The target is Hydrogenase-4 component G, from Campylobacter.

Target sequence: MQINYLNSQSYYSSSFAQKKNDNYGLDYSDAKEQVENGNIKNMEDVIDYAYDKAIHASSKEEADKYGAIGFQLFSATINQSLNEAMQKQGVNDIKDFNTSGWQESRNEIMSEEGQEFGSNLAIGLKILEESKKFDGDIDPSIGFTRLESIEVSQNLLKDLLNAI

Starting minibinder sequence: EEEEEEEDEGTEEGKQKRLEALKYRKFLIHLDIAKALEELEDKKEEEGSVSEEVEEETAEEVAELEKEAFEVFKQIVEVLK

Predicted complex (target, then binder):
Amino acid sequence: MQINYLNSQSYYSSSFAQKKNDNYGLDYSDAKEQVENGNIKNMEDVIDYAYDKAIHASSKEEADKYGAIGFQLFSATINQSLNEAMQKQGVNDIKDFNTSGWQESRNEIMSEEGQEFGSNLAIGLKILEESKKFDGDIDPSIGFTRLESIEVSQNLLKDLLNAI
Amino acid sequence: EEEEEEEDEGTEEGKQKRLEALKYRKFLIHLDIAKALEELEDKKEEEGSVSEEVEEETAEEVAELEKEAFEVFKQIVEVLK
């Protein structure tokens, strides 16, 4: 048997169909349109889109949740730029890392378009997945848990990656 | 009255300088997070394992640093409004 266990098609369909609240009520349904209209072309645009949702939220609770997504996306780009700046310096140990020049590497990641933008979306997904290994709340004022904010951030990046 | 134009330019230039400083400050916090995580991995390699207490202490340090980073991020958002 294969599959088993039970009704593997039913399990698969049911699990997939019941994930409609993966974003905990936050609405990024227009993200594909923003890509198609040319409003989202690079990682800076993605983070600005998340901030815009927070700025225009209808309540403080929604604004804090959208802000947490902007925070997670911003943080992932910082981690990427750190890794890439260390690579450019030829250092493997963070204690040997020189902070000068980091900002130029970050600005490159933030502005890259086309295939590089797609690569940055995928790298962001990977960085966010690795950040899940700490279980705990970063800041209770965010409005939902750290893991929840990471999951929503990943969902947004997946949607954007599929839209380009 | 002509000073209004100079003040507006100064305000925009001041916003950009503050934004860059906040972004760099957030980067330094993330650098400290990376150092804390590397120290934990180094202990695991040297000792073969680490206690639950050491892992909890690292997690608490990282959580405080991420809370600090979030406060800087909120200041970035205020500049962008």

All structures and outcomes described here are model predictions, and none comes from an experiment.

What happens if the binder's first helix takes two substitutions, lysine 23 to valine and leucine 37 to glutamine? The design scores far below the starting sequence. Binder Lys23 originally lies against target Phe74, and Leu37 against the target loop residue Phe134. The new design cannot be placed reliably, but valine may be too short to reach its ring, and glutamine too polar for its own.

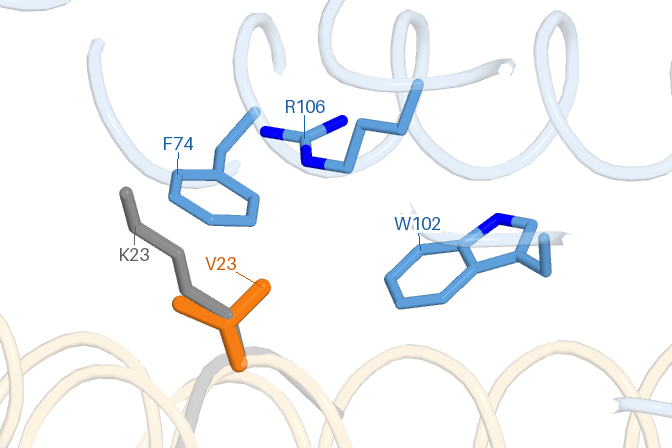
Lysine 23 to valine is overlaid on the earlier pose near Phe74, Trp102 and Arg106, with the old side chain gray, the new one orange and target residues blue. The close-ups each come from a single predicted structure, whose polar contacts are dashed; the text goes by what most predictions agree on, which may be fewer bonds.

How about lysine 26 to tyrosine, with alanine 69 to serine on the second helix? This pair underperforms badly in silico. Binder Lys26 rests on target Phe71 and Phe74 and hydrogen-bonds to Ser75, while Ala69 also touches Phe71. No dependable complex emerges. A rigid ring probably struggles to copy lysine's flexible stem and polar tip, and serine adds a hydroxyl at a nonpolar contact.

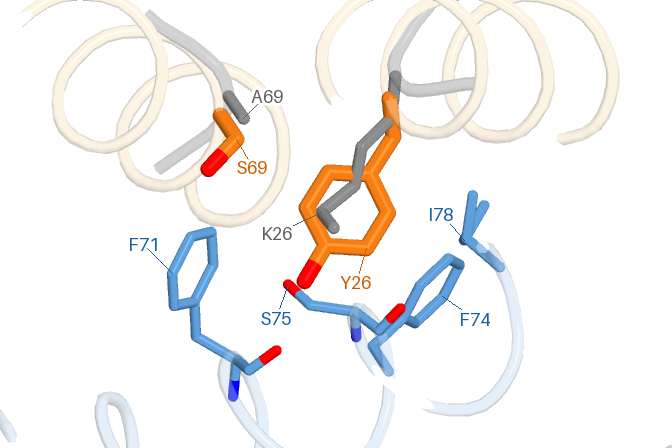
Lysine 26 to tyrosine and alanine 69 to serine are overlaid on the earlier pose near target Phe71, Phe74 and Ser75.

Can the binder accept lysine 23 to asparagine together with glutamate 71 to alanine? The design comes out far behind in the prediction, with its placement unresolved. Binder Glu71 has no consistent partner on the target, so suspicion falls on position 23, where asparagine, like valine, may fall short of target Phe74. An indirect effect of losing Glu71 remains possible.

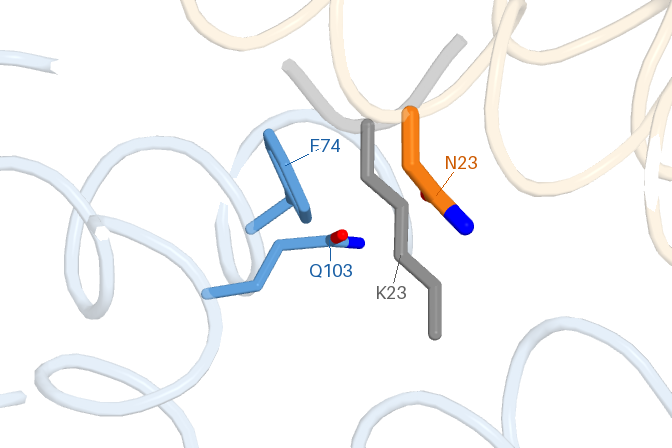
Lysine 23 to asparagine is shown with target Phe74 and Gln103.

What follows from phenylalanine 73 to tryptophan and isoleucine 76 to aspartate, both on the second helix? The combination is predicted to be strongly deleterious. Binder Phe73 covers target Gly70, Phe71 and Phe74, whereas Trp73 keeps Phe71 and shifts to Tyr51 and Gly67. Asp76 trades isoleucine's packing against Phe74 for a hydrogen bond to Tyr51.

The first helix is affected too. Binder Tyr24 loses its hydrogen bond to target Thr99 and its contact with Trp102, and Lys26 leaves Phe71. Binder His30 gains a hydrogen bond to Ser75, and Asp42 forms a salt bridge with target Lys95 but nears the like-charged Asp93. The new polar links apparently cannot repay the lost packing.

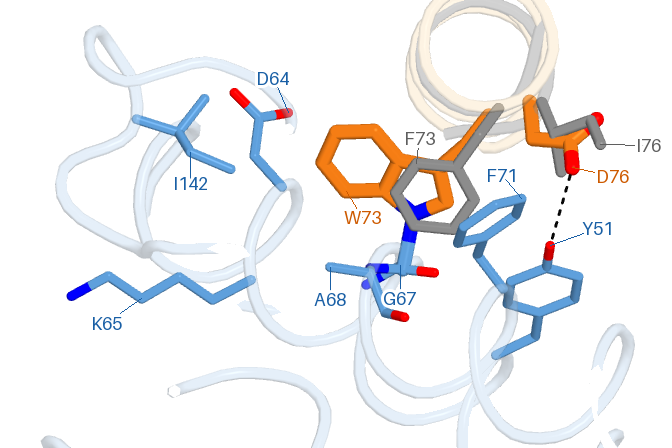
Phenylalanine 73 to tryptophan and isoleucine 76 to aspartate appear near target Tyr51, Gly67 and Phe71, with the old binder overlaid on the new pose.

Where do glutamate 38 to tyrosine and phenylalanine 73 to leucine leave the design? It scores far below the running best, which is still the starting sequence. Binder Glu38 sits near the negative target Asp93, but it also leans on Ile94 and hydrogen-bonds to its backbone. Tyrosine would remove the repulsion at the possible cost of that bond, and leucine offers less surface to the target's aromatic rings. With no trustworthy pose, neither explanation can be checked.

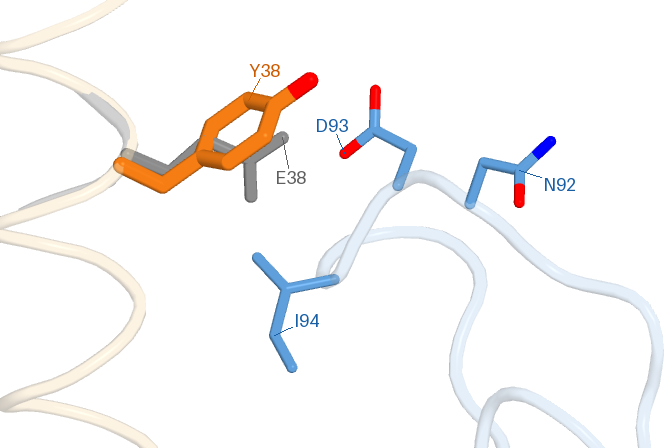
Glutamate 38 to tyrosine is overlaid on the earlier pose beside target Asn92, Asp93 and Ile94.

And lysine 26 to tryptophan, paired with alanine 69 to methionine? The design underperforms by a wide margin in silico and finds no settled position. Both original residues touch target Phe71, so enlarging them together may crowd that ring. Tryptophan may also be unable to keep lysine's hydrogen bond to target Ser75.

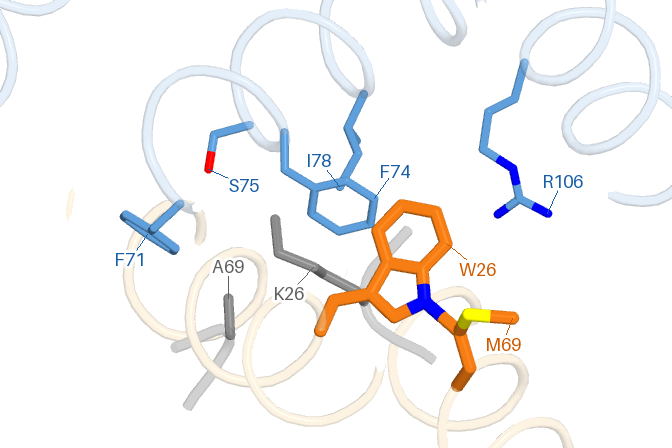
Lysine 26 to tryptophan and alanine 69 to methionine are shown with target Phe71, Phe74 and Ser75.

What do two tyrosines do, through glutamate 38 to tyrosine and phenylalanine 70 to tyrosine? The prediction puts this design far behind, without a credible complex. Binder Phe70 nestles against target Phe71, Asp139 and Ile142, where an added hydroxyl might fit poorly. However, Tyr38 has now appeared in two heavy losses and could account for both, so we learn little about Tyr70 itself.

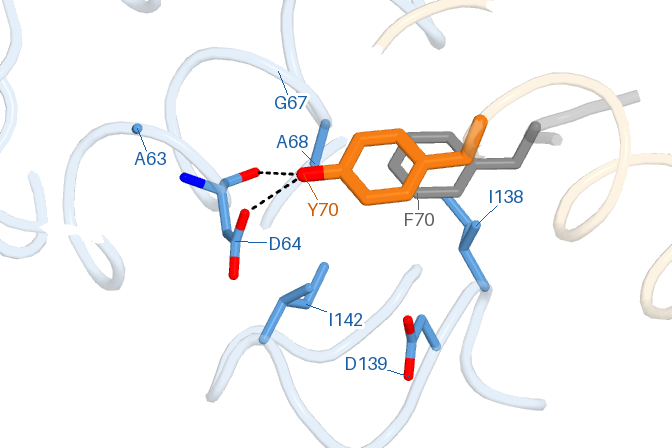
Phenylalanine 70 to tyrosine is shown among target Gly67, Ala68, Ile138, Asp139 and Ile142.

How does the second helix respond to valine 62 to tryptophan and alanine 63 to phenylalanine? These substitutions are predicted to be highly deleterious. Binder Val62 only grazes target Phe134, and Ala63 makes no lasting contact. The resulting arrangement is uncertain, and such sparse contacts do not explain the loss, though two adjacent bulky rings could obstruct the target loop or disturb the binder's fold.

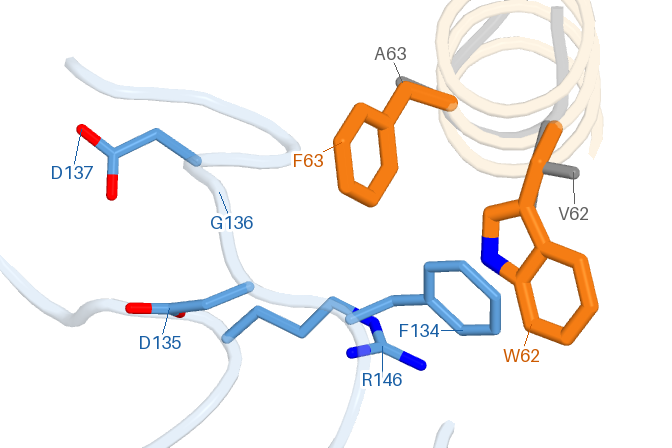
Valine 62 to tryptophan and alanine 63 to phenylalanine are shown by target Phe134, Asp137 and Arg146.

What about valine 77 to lysine and leucine 80 to phenylalanine, near the binder's C-terminus? The design scores well below the running best, a large drop. Both original side chains meet target Tyr51, giving its ring a compact, greasy partner. Adding charge and bulk may spoil that fit, although the model offers no firm placement to confirm it.

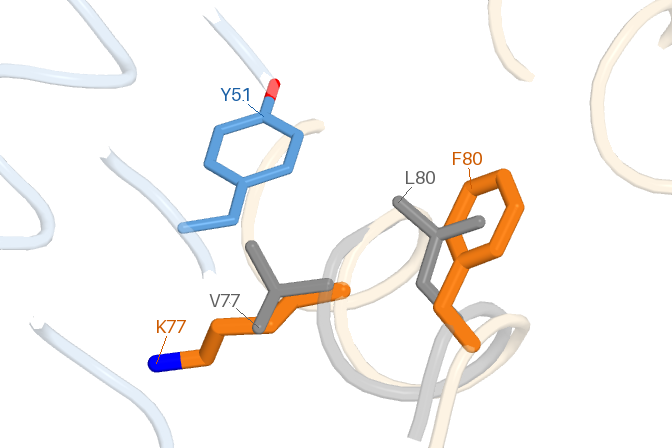
Valine 77 to lysine and leucine 80 to phenylalanine are overlaid on the earlier pose next to target Tyr51.

What comes of lysine 23 to glutamate with phenylalanine 70 to tryptophan? This design outperforms the starting sequence in silico and becomes the running best, so both substitutions are carried forward. Binder Glu23 keeps the contact with target Phe74 and adds a salt bridge to Arg106, a positive residue that lysine could not complement.

Binder Trp70 retains target Phe71 and Asp139, gives up Ile142, and spreads over Gly67, Ala68 and Ile138. It also hydrogen-bonds to Asp139, which tryptophan's ring NH makes possible. Glycine and alanine leave room on a helix surface, which plausibly suits the broader ring. Either substitution, or both, could supply the gain.

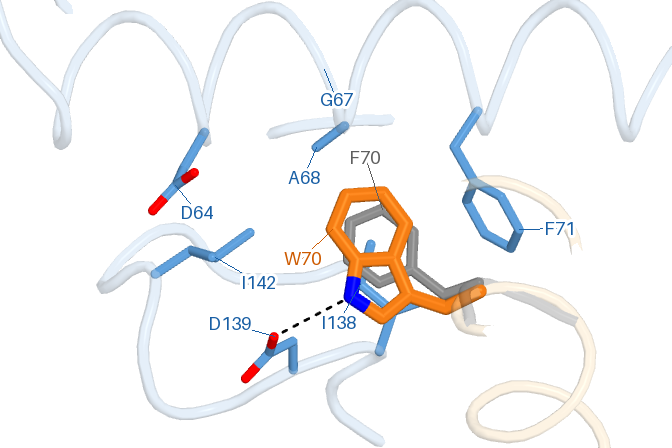
Phenylalanine 70 to tryptophan is shown with target Gly67, Ala68, Phe71, Ile138 and Asp139.

What if the first helix now takes glutamate 20 to asparagine and glutamate 23 to aspartate? The design falls far behind the new running best in the prediction, and its pose is unreliable. By now binder Glu20 merely brushes target Gln103, while Glu23 engages both Phe74 and Arg106. Aspartate keeps the charge but is a carbon shorter. Together with valine and asparagine at position 23, this suggests that reach matters, although each was tested alongside another substitution.

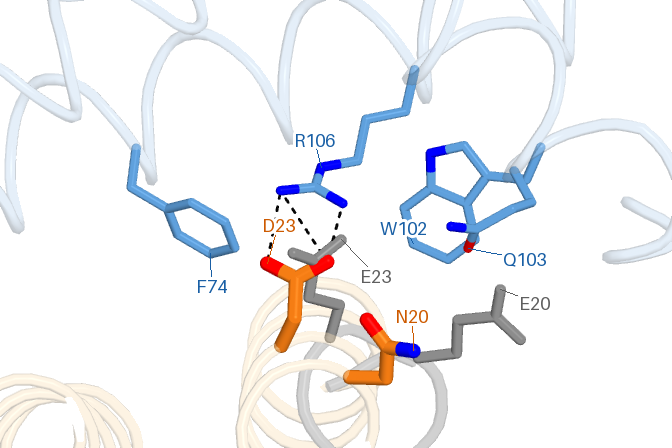
Glutamate 20 to asparagine and glutamate 23 to aspartate are shown near target Phe74, Gln103 and Arg106.

How do lysine 26 to leucine and tryptophan 70 to glutamate fare? They are predicted to be severely deleterious, leaving no convincing complex. Leucine cannot make lysine's hydrogen bond to target Ser75, so that bond may be what all the replacements at position 26 have put at risk. Glutamate removes the broad ring at position 70 and would bring a negative charge toward target Asp139.

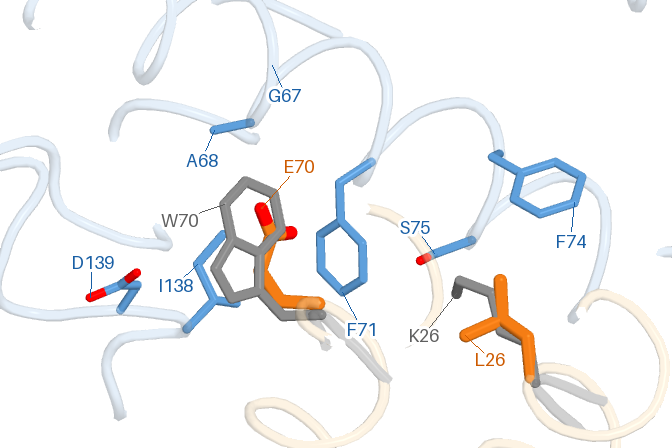
Lysine 26 to leucine and tryptophan 70 to glutamate are overlaid on the earlier pose near target Phe71, Ser75 and Asp139.

Suppose tryptophan 70 to glutamate comes with phenylalanine 73 to proline instead? The design scores far below the running best. Both binder rings touch target Phe71, and Phe73 also spans Tyr51, Gly70 and Phe74. Removing them probably strips away much of this helix's packing, and proline, lacking a backbone NH, may kink it. The new contacts cannot be established.

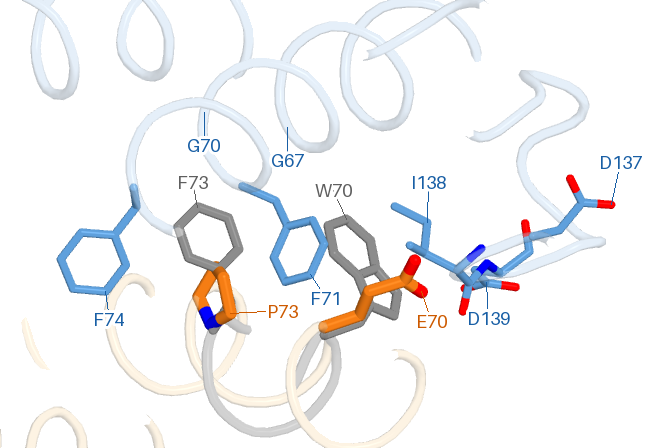
Tryptophan 70 to glutamate and phenylalanine 73 to proline are overlaid on the earlier pose near target Gly70, Phe71, Phe74 and Asp139.

What is the effect of isoleucine 33 to glutamine and leucine 37 to valine, both on the first helix? The design comes out ahead in the prediction and is carried forward as the running best. Neither residue at position 33 touches the target consistently. Binder Val37 keeps leucine's contact with target Phe134, and on the other helix Lys67 gains one with target Ile138. A smaller nonpolar side chain may let the binder settle against this loop, but the contacts do not show which substitution helps.

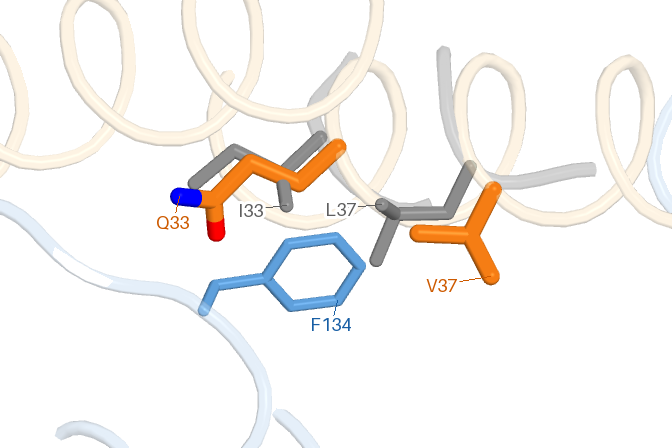
Isoleucine 33 to glutamine and leucine 37 to valine are shown with target Phe134.

How does the binder take phenylalanine 27 to valine and histidine 30 to asparagine? It underperforms heavily in silico, with no reliable placement. Binder Phe27 sits among target Ile78, Leu82, Phe97, Thr99 and Trp102, a largely hydrophobic pocket that valine would probably underfill. His30 lies along target Ser75, Ile78 and Asn79 and hydrogen-bonds to the last. Asparagine can form hydrogen bonds too, but lacks the ring's packing surface.

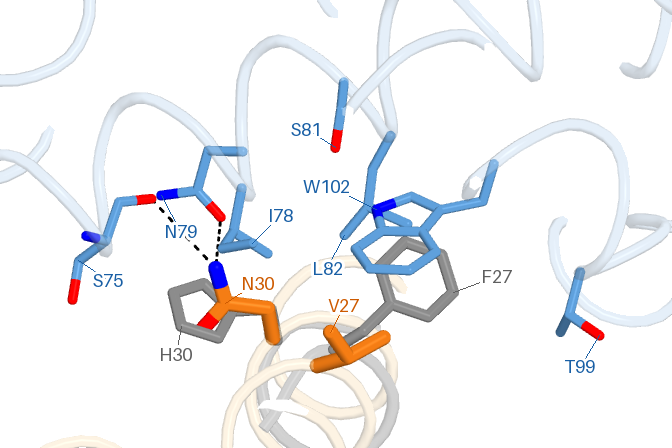
Phenylalanine 27 to valine and histidine 30 to asparagine are shown with target Ile78, Asn79, Leu82 and Trp102.

The best design overall therefore carries lysine 23 to glutamate, isoleucine 33 to glutamine, leucine 37 to valine and phenylalanine 70 to tryptophan. It scores far above the start, and its interface is predicted with confidence.

Final sequence: EEEEEEEDEGTEEGKQKRLEALEYRKFLIHLDQAKAVEELEDKKEEEGSVSEEVEEETAEEVAELEKEAWEVFKQIVEVLK

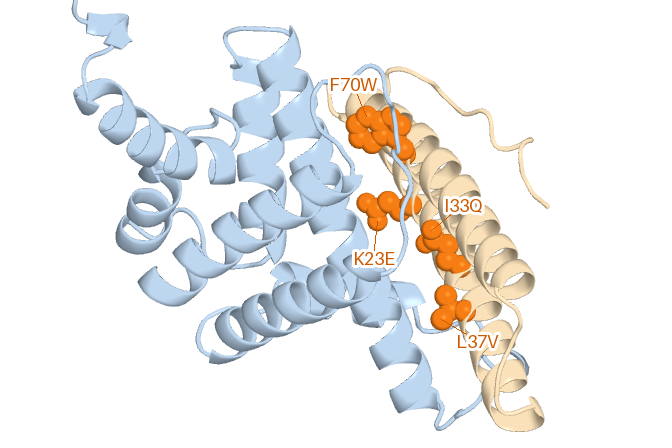
The final complex shows the target in pale blue, the binder in pale orange and the side chains that differ from the start as orange spheres.

So what does this target want from a binder? The predictions favor aromatic anchors on both helices: Phe27 in the pocket by target Ile78 and Phe97, Tyr24 against Thr99 and Trp102, Trp70 over Gly67 and Ala68, and Phe73 against Phe71 and Phe74. Around them, they favor side chains that combine packing with a polar link: Glu23 to target Arg106, Lys26 to Ser75, His30 to Asn79, Glu38 to the Ile94 backbone and Glu66 to Arg146. Modest nonpolar residues suit the rest, with Leu31 at target Ile94 and Phe97, Val37 and Val62 at Phe134, Ala69 at Phe71 and Leu80 at Tyr51.

The predictions disfavor short side chains at binder positions 23 and 27, new bulky rings at 26, 38, 62 and 63, negative charge at 70 or 76, and replacement of Phe73. Because every substitution came paired with another, these preferences are inferences about individual positions.